Designing a Minibinder for a DUF4352 Protein

The starting design is a helical minibinder of 91 residues, set against a DUF4352 domain-containing protein from Priestia. All structures and effects described here come from computer predictions assessed at the interface, with nothing measured experimentally.

Target sequence: MAPVSRVAQEDETDDRLAFGERSKHGQYYVSTTDAQFYPVKGAKQVNTQYIVVSVQFQRTPNEHSTVVLNDTTFTLQDTVTHQTYEPSDGGNLEMETPYILWTAFSSPSLSDDEPINLDVAFRIPKKANHTYNLLITQQSERADVFKFEEAKQNY

Starting binder: SEEERKREEKVEKLRQAVVILMSSGLKGEKRRENINYFVKVVAKVFGIDEEKYAKEVFEVFEKQISGEEELDKDELVEKLLKIAYKVKAEQ

Backbone model:
């Protein structure tokens, strides 16, 4: 009896980038390294929470000039509802977590080959078993899509 | 050890913040705002008095800006770290 043919697996067509996988944006690489959920400080009953995504930027090996990152935008996308979210200033987050938020610094840039690490916070509805993508866009180009295999709950 | 690991994480966070500050190229009010945010982050990471840390940090950056001192990234990290430990020891 001959063995049956293998069934094609749909998960092999996933083009989203996992933690640590780099996307090249001309003069630099970008990757995500971590994602964690945090409560909203000071609210007794809220139906929202923060997700904080850690992002790393590094100048490409052949780039010798300062690379300005201010044309980079971040969008969080809920994969279940398709709702998108813009970065939060993390106003009710920072007292409990010492993040270096993208939204708090003006004009971050890469002035050498050392990577920089920044955090991007989003305030989102609490949803059980939802997963998210981070979309990173340079200027008007297509967004790179970063998936979160697991985001750690810190409360 | 776990204590060494935690200390290394704090130092790394300070270093990352210094790298961001040195790469900005901003002047005037925007530079001051970034330095204030740096102070807030580091003071929280090291559990130190924000106002005391700010005072010494701004003195370092004023000398850097005026050209009285010209510290590279590693020298600046070392100096700002020493100030953080000094402030911590005083509380």
């Amino acid at each position: 009896m001959a063995p049956v043919s293998r069934v094609a697996q749909e998960d092999e067509t996933d083009d989203r980038l996992a933690f640590g996988e780099r996307s090249k944006h001309g003069q630099y690489y970008v990757s995500t390294t971590d994602a964690q959920f945090y409560p909203v400080k000071g609210a007794k009953q809220v139906n929202t929470q923060y997700i904080v995504v850690s992002v790393q930027f590094q100048r490409t090996p052949n780039e010798h000039s300062t690379v300005v990152l201010n044309d980079t935008t971040f969008t969080l996308q809920d994969t279940v509802t398709h709702q998108t979210y813009e970065p939060s200033d993390g106003g009710n987050l920072e007292m409990e977590t010492p993040y270096i938020l993208w939204t708090a610094f003006s004009s971050p840039s890469l002035s050498d080959d050392e990577p920089i690490n920044l955090d991007v916070a989003f305030r989102i509805p609490k949803k059980a078993n939802h997963t998210y993508n981070l979309l990173i866009t340079q200027q008007s180009e297509r967004a790179d899509v970063f998936k979160f295999e697991e985001a750690k709950q810190n409360y | 050890s776990e204590e060494e690991r935690k200390r290394e994480e704090k130092v790394e966070k300070l270093r990352q913040a210094v790298v961001i500050l040195m790469s900005s190229g901003l002047k005037g009010e925007k530079r001051r705002e970034n330095i204030n945010y740096f102070v807030k982050v580091v003071a929280k990471v090291f559990g130190i008095d924000e106002e005391k840390y700010a005072k010494e940090v701004f003195e370092v950056f004023e000398k850097q800006i005026s050209g009285e001192e010209e510290l590279d990234k590693d020298e600046l990290v070392e100096k700002l770290l020493k100030i953080a430990y000094k402030v911590k020891a005083e509380q």

The binder's first two helices make most of the contact. On helix 1, I20 rests against the target's F105 and L118, and S23 hydrogen bonds to its S109. On helix 2, Y37 hydrogen bonds to the target backbone at Y99 and L101, while V45 lies against the target's P98. From helix 4, K73 forms salt bridges with the target's D112 and E114.

Every substitution is made in the binder. Each mutant is built on and compared with the best design so far, which we call the template.

We begin with S23E, on helix 1. My read of the prediction is a probable gain in affinity. Serine bonds only to the target's S109, whereas glutamate keeps that partner, adds hydrogen bonds to S111 and leans on L110. A carboxylate suits a loop offering hydroxyl and backbone donors, and this seems to outweigh the like charge of the target's nearby D112. E23 enters the template.

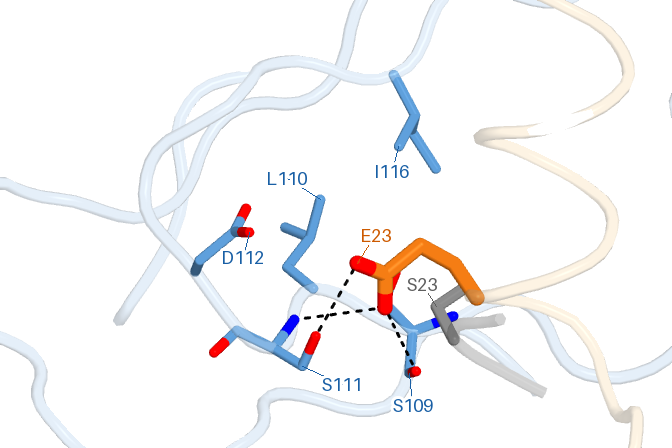
S23E beside the target's S109, L110, S111 and D112, with the old side chain gray, the new one orange and target residues blue. These views use one predicted model apiece and draw its polar contacts as dashes; the text follows the consensus of the predictions, so the two can differ.

Next is N34H, on helix 2. This mutant, modelled with the target, is seemingly a much weaker binder. Asparagine lies against the target's F105, but histidine yields no reliable placement of the binder, leaving no new contacts to interpret. The ring may be hard to accommodate in this template, so N34 stays.

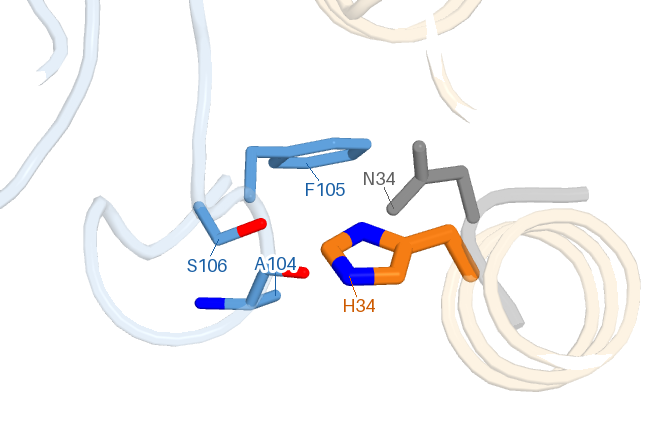
N34H near the target's A104, F105 and S106.

The mutant combining E23S with V41F, on helix 2, is predicted to bind worse. Phenylalanine extends valine's contact with the target's P98 to Y99 and I100. Serine keeps backbone hydrogen bonds to the target's S109 and S111 but loses glutamate's side-chain bonds and packing. Undoing the earlier gain could explain the loss, so V41F cannot be judged separately. Neither is kept.

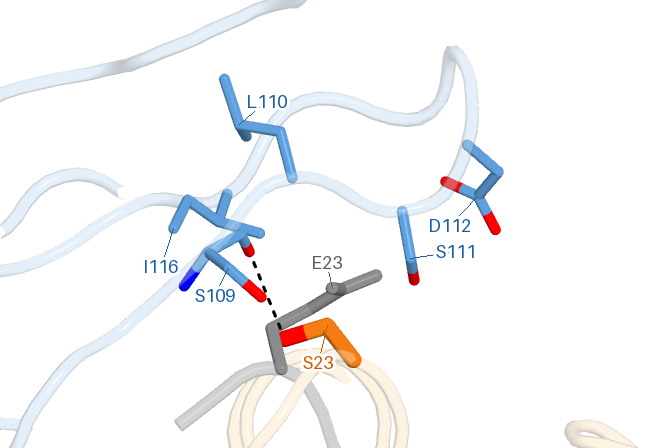
E23S beside the target's loop from S109 to D112.

For S24F, on helix 1, the prediction points to a large loss in affinity. The small serine sits against the target's F105, S106 and P108, and with phenylalanine the complex has no dependable arrangement. Perhaps the ring lacks room among its present neighbors. The template is unchanged.

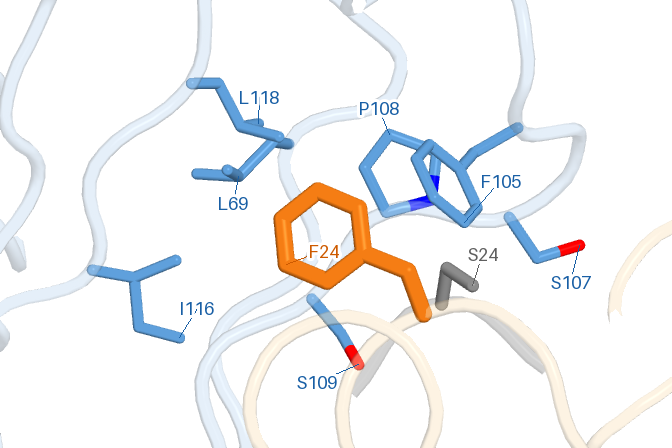
S24F with the target's L69, F105, P108, I116 and L118.

Now take V41W with V45M, both on helix 2. The modelled mutant appears to be a weaker binder. Both valines touch the target's P98, and their larger replacements give no trustworthy pose. Crowding around the proline is plausible, though we cannot assign it to either substitution. Both valines remain.

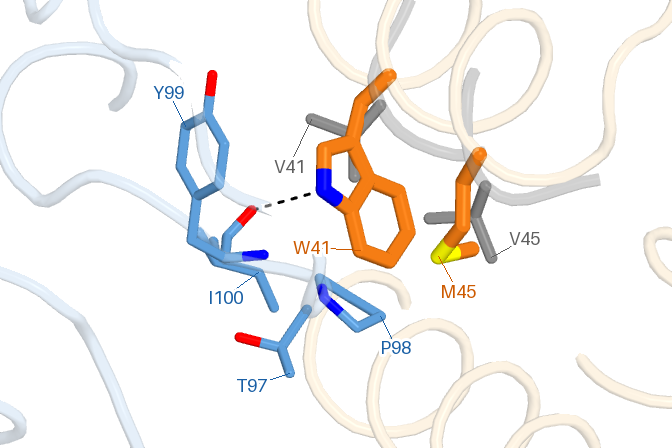
V41W and V45M near the target's T97, P98, Y99 and I100.

S24L together with K73R is expected to bind far worse. In the template, S24 adjoins the target's F105, S106 and P108, and K73 pairs with its D112. The mutant cannot be placed with confidence. Since arginine preserves the charge, leucine's bulk in this setting is the readier suspect, but that is an inference. We discard both.

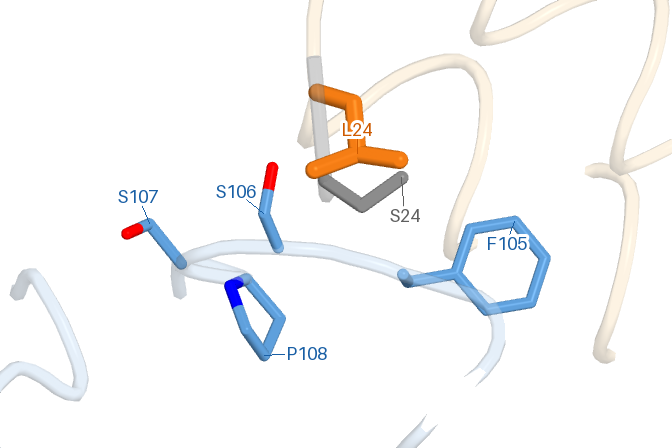
S24L beside the target's F105, S106, S107 and P108.

On I20V, in helix 1, my reading of the model is a likely gain in affinity. Valine keeps isoleucine's contacts with the target's I100, F105 and L118 and gives up I116, while the binder's V19 picks up the target's E114. These contacts do not clearly explain a gain, although a shorter side chain may let the helix settle more comfortably. V20 is carried forward.

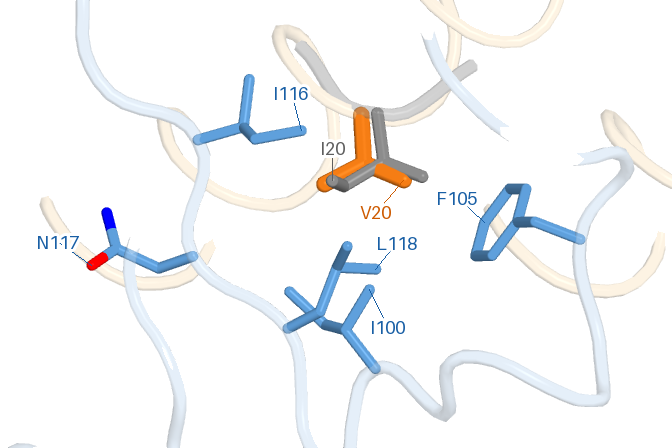
I20V among the target's I100, F105, I116 and L118.

The next mutant pairs A17V, on helix 1, with K44H, on helix 2. In the modelled complex it looks like a weaker binder. Valine rests on the target's I100, which alanine only grazes. Histidine moves lysine's backbone hydrogen bond from the target's M95 to E96 and no longer packs against M95. Losing lysine's reach and charge near an acidic residue may matter, but the effects are not separated. Neither is adopted.

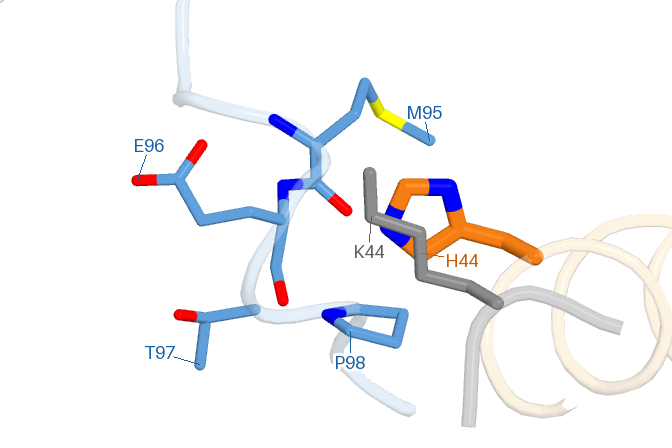
K44H by the target's M95, E96, T97 and P98.

K13W with S24L, both on helix 1, binds far worse according to the prediction. The template's K13 lies on the target's I100, while S24 touches F105 and hydrogen bonds to the S106 backbone. No convincing pose emerges for the mutant. Leucine at 24 has now featured in two losses, though never alone, and tryptophan could be at fault too. The template stands.

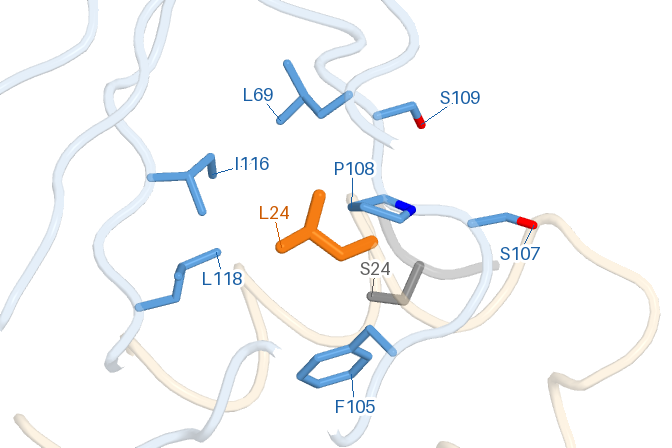
S24L with the target's F105, S107, P108 and S109.

Consider V20A with G28S, the latter in the loop after helix 1. I read the computed result as a probable gain in affinity. Alanine retains only the target's F105, releasing I100 and L118, and serine brushes the target's S106 and S107, where glycine has no lasting contact. The binder's K13 also leaves the target's I100 for T97 and Y99 and forms a salt bridge with D119. The gain may come from this reseating, for which neither substitution can take sole credit. Both join the template.

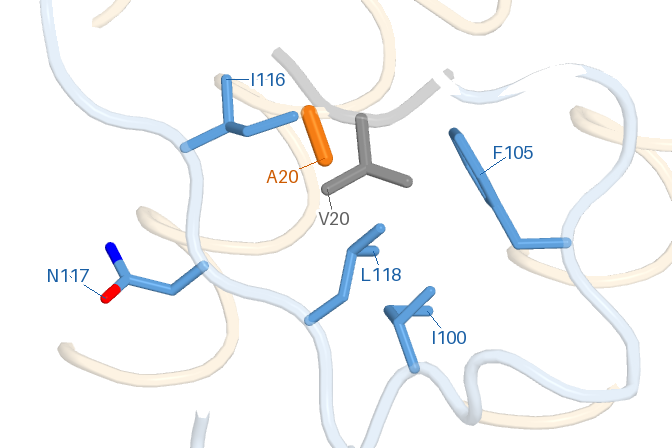
V20A facing the target's I100, F105, I116 and L118.

The Y37F mutant, altered on helix 2, seems a much weaker binder when modelled. Tyrosine packs against the target's I100 and A104 and hydrogen bonds to the L101 backbone. Phenylalanine lacks only the hydroxyl, yet the binder loses any well-defined position. This suggests that the hydrogen bond is an anchor, and Y37 stays.

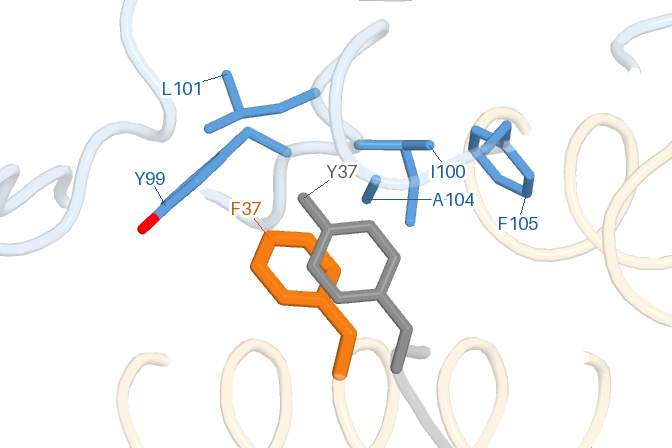
Y37F beside the target's I100, L101, A104 and F105.

Now S24F and N34H are made together. The mutant is predicted to bind better. Phenylalanine gives up serine's bonds to the target backbone at S107 and S109 but nestles among L69, W102, F105, P108, S109, L110, I116 and L118, a largely nonpolar pocket suited to an aromatic ring. Histidine stays against the target's F105 and bonds to the backbone of A104, where asparagine uses S106.

Each substitution alone is a large predicted loss on the earlier template, so context matters. The binder's I20 touches the target's I116 and L118 in that template, and trimming it to alanine plausibly frees space for F24. G28S or the pairing itself may also contribute. Both substitutions are carried forward.

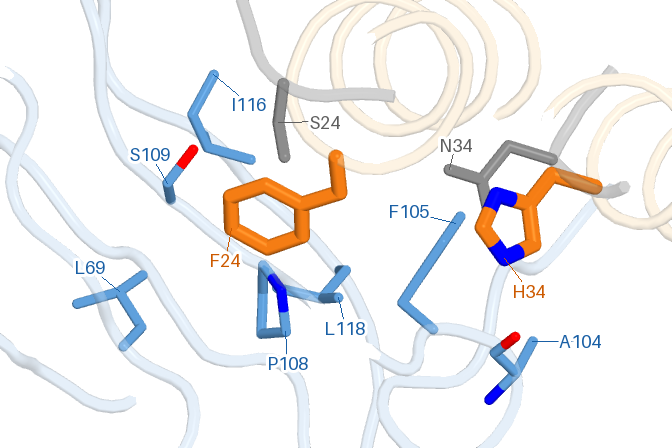
S24F and N34H with the target's L69, A104, F105, P108, I116 and L118.

For E9T, on helix 1, the prediction suggests no real difference in affinity. Glutamate rests on the target's T97, and the shorter threonine scarcely reaches it. This peripheral contact apparently contributes little, and the template keeps E9.

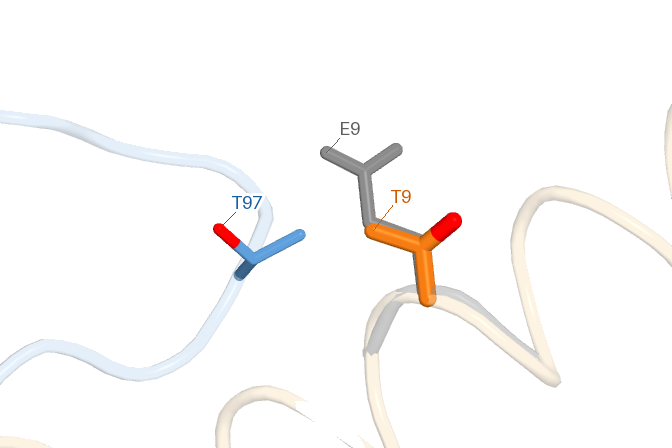
E9T next to the target's T97.

The V45L mutant, modelled in the complex, appears to be a far weaker binder. Valine touches the target's T97 and P98, leucine only P98. Contacts also shift along helix 1, where R15 gains a salt bridge to the target's E114, but K13 loses its bridge to D119 and its contact with P98. The longer side chain may push the binder out of register, consistent with the earlier loss involving V45M. V45 is retained.

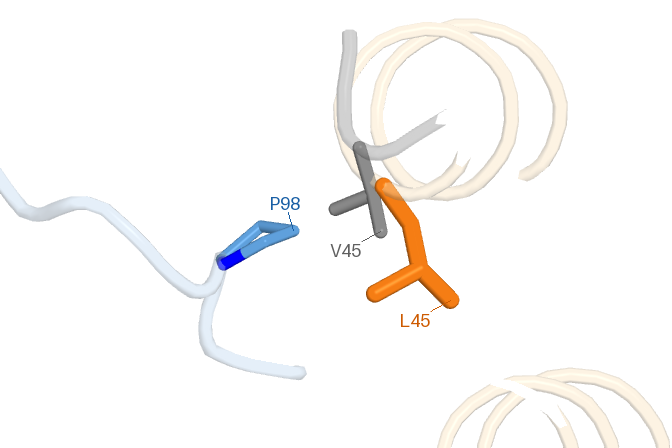
V45L at the target's P98, with the old binder laid onto the new pose.

F24D is computed to bind worse. Aspartate hydrogen bonds to the target backbone at S106 and S107 and still touches F105 and P108, but loses the ring's contacts with L69, W102, S109, L110, I116 and L118. Polar bonds at the rim apparently cannot replace a filled nonpolar pocket. F24 stays.

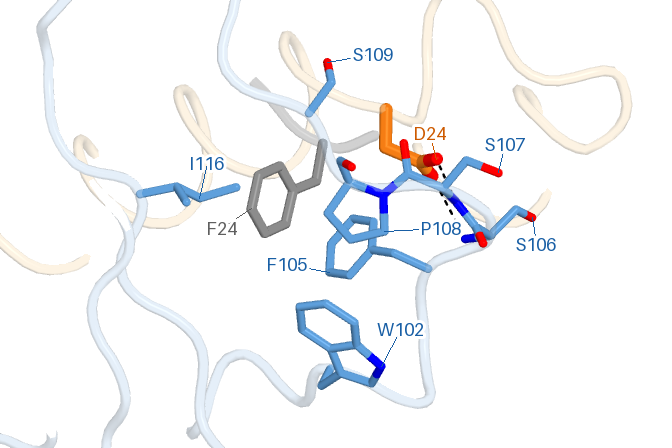
F24D with the target's W102, F105, S106, S107, P108 and I116.

The best design overall is the template that gains S24F and N34H together. Relative to the start it carries I20A, S23E, S24F, G28S and N34H, and it is predicted to bind far better, with a confidently modelled interface.

Final binder: SEEERKREEKVEKLRQAVVALMEFGLKSEKRREHINYFVKVVAKVFGIDEEKYAKEVFEVFEKQISGEEELDKDELVEKLLKIAYKVKAEQ

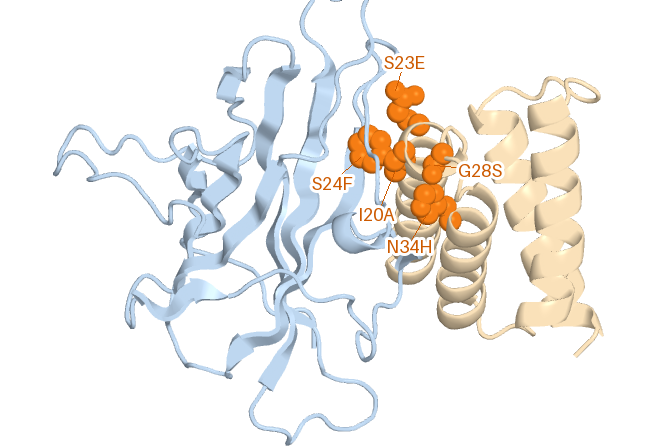
The whole final complex, with the target pale blue, the binder pale orange and side chains that differ from the start as orange spheres.

For this target, the predictions favor an aromatic ring at binder position 24, filling the pocket around the target's F105, I116 and L118, in company with a small residue at 20. Position 23 favors glutamate, bonding to the target's S111, and position 37 favors tyrosine with its hydroxyl, bonding to the L101 backbone. Compact valine suits position 45, against the target's T97 and P98. Lysines at 13 and 73 pair with the target's D119 and E114, though neither is tested alone, and H34 and S28 are supported only in combination. Position 9 appears tolerant.

The predictions argue against longer side chains at 45, removing the hydroxyl at 37, trading the ring at 24 for aspartate, and placing bulk at 24 while position 20 is still large. The target seems to reward bulk where the neighboring side chains leave room for it.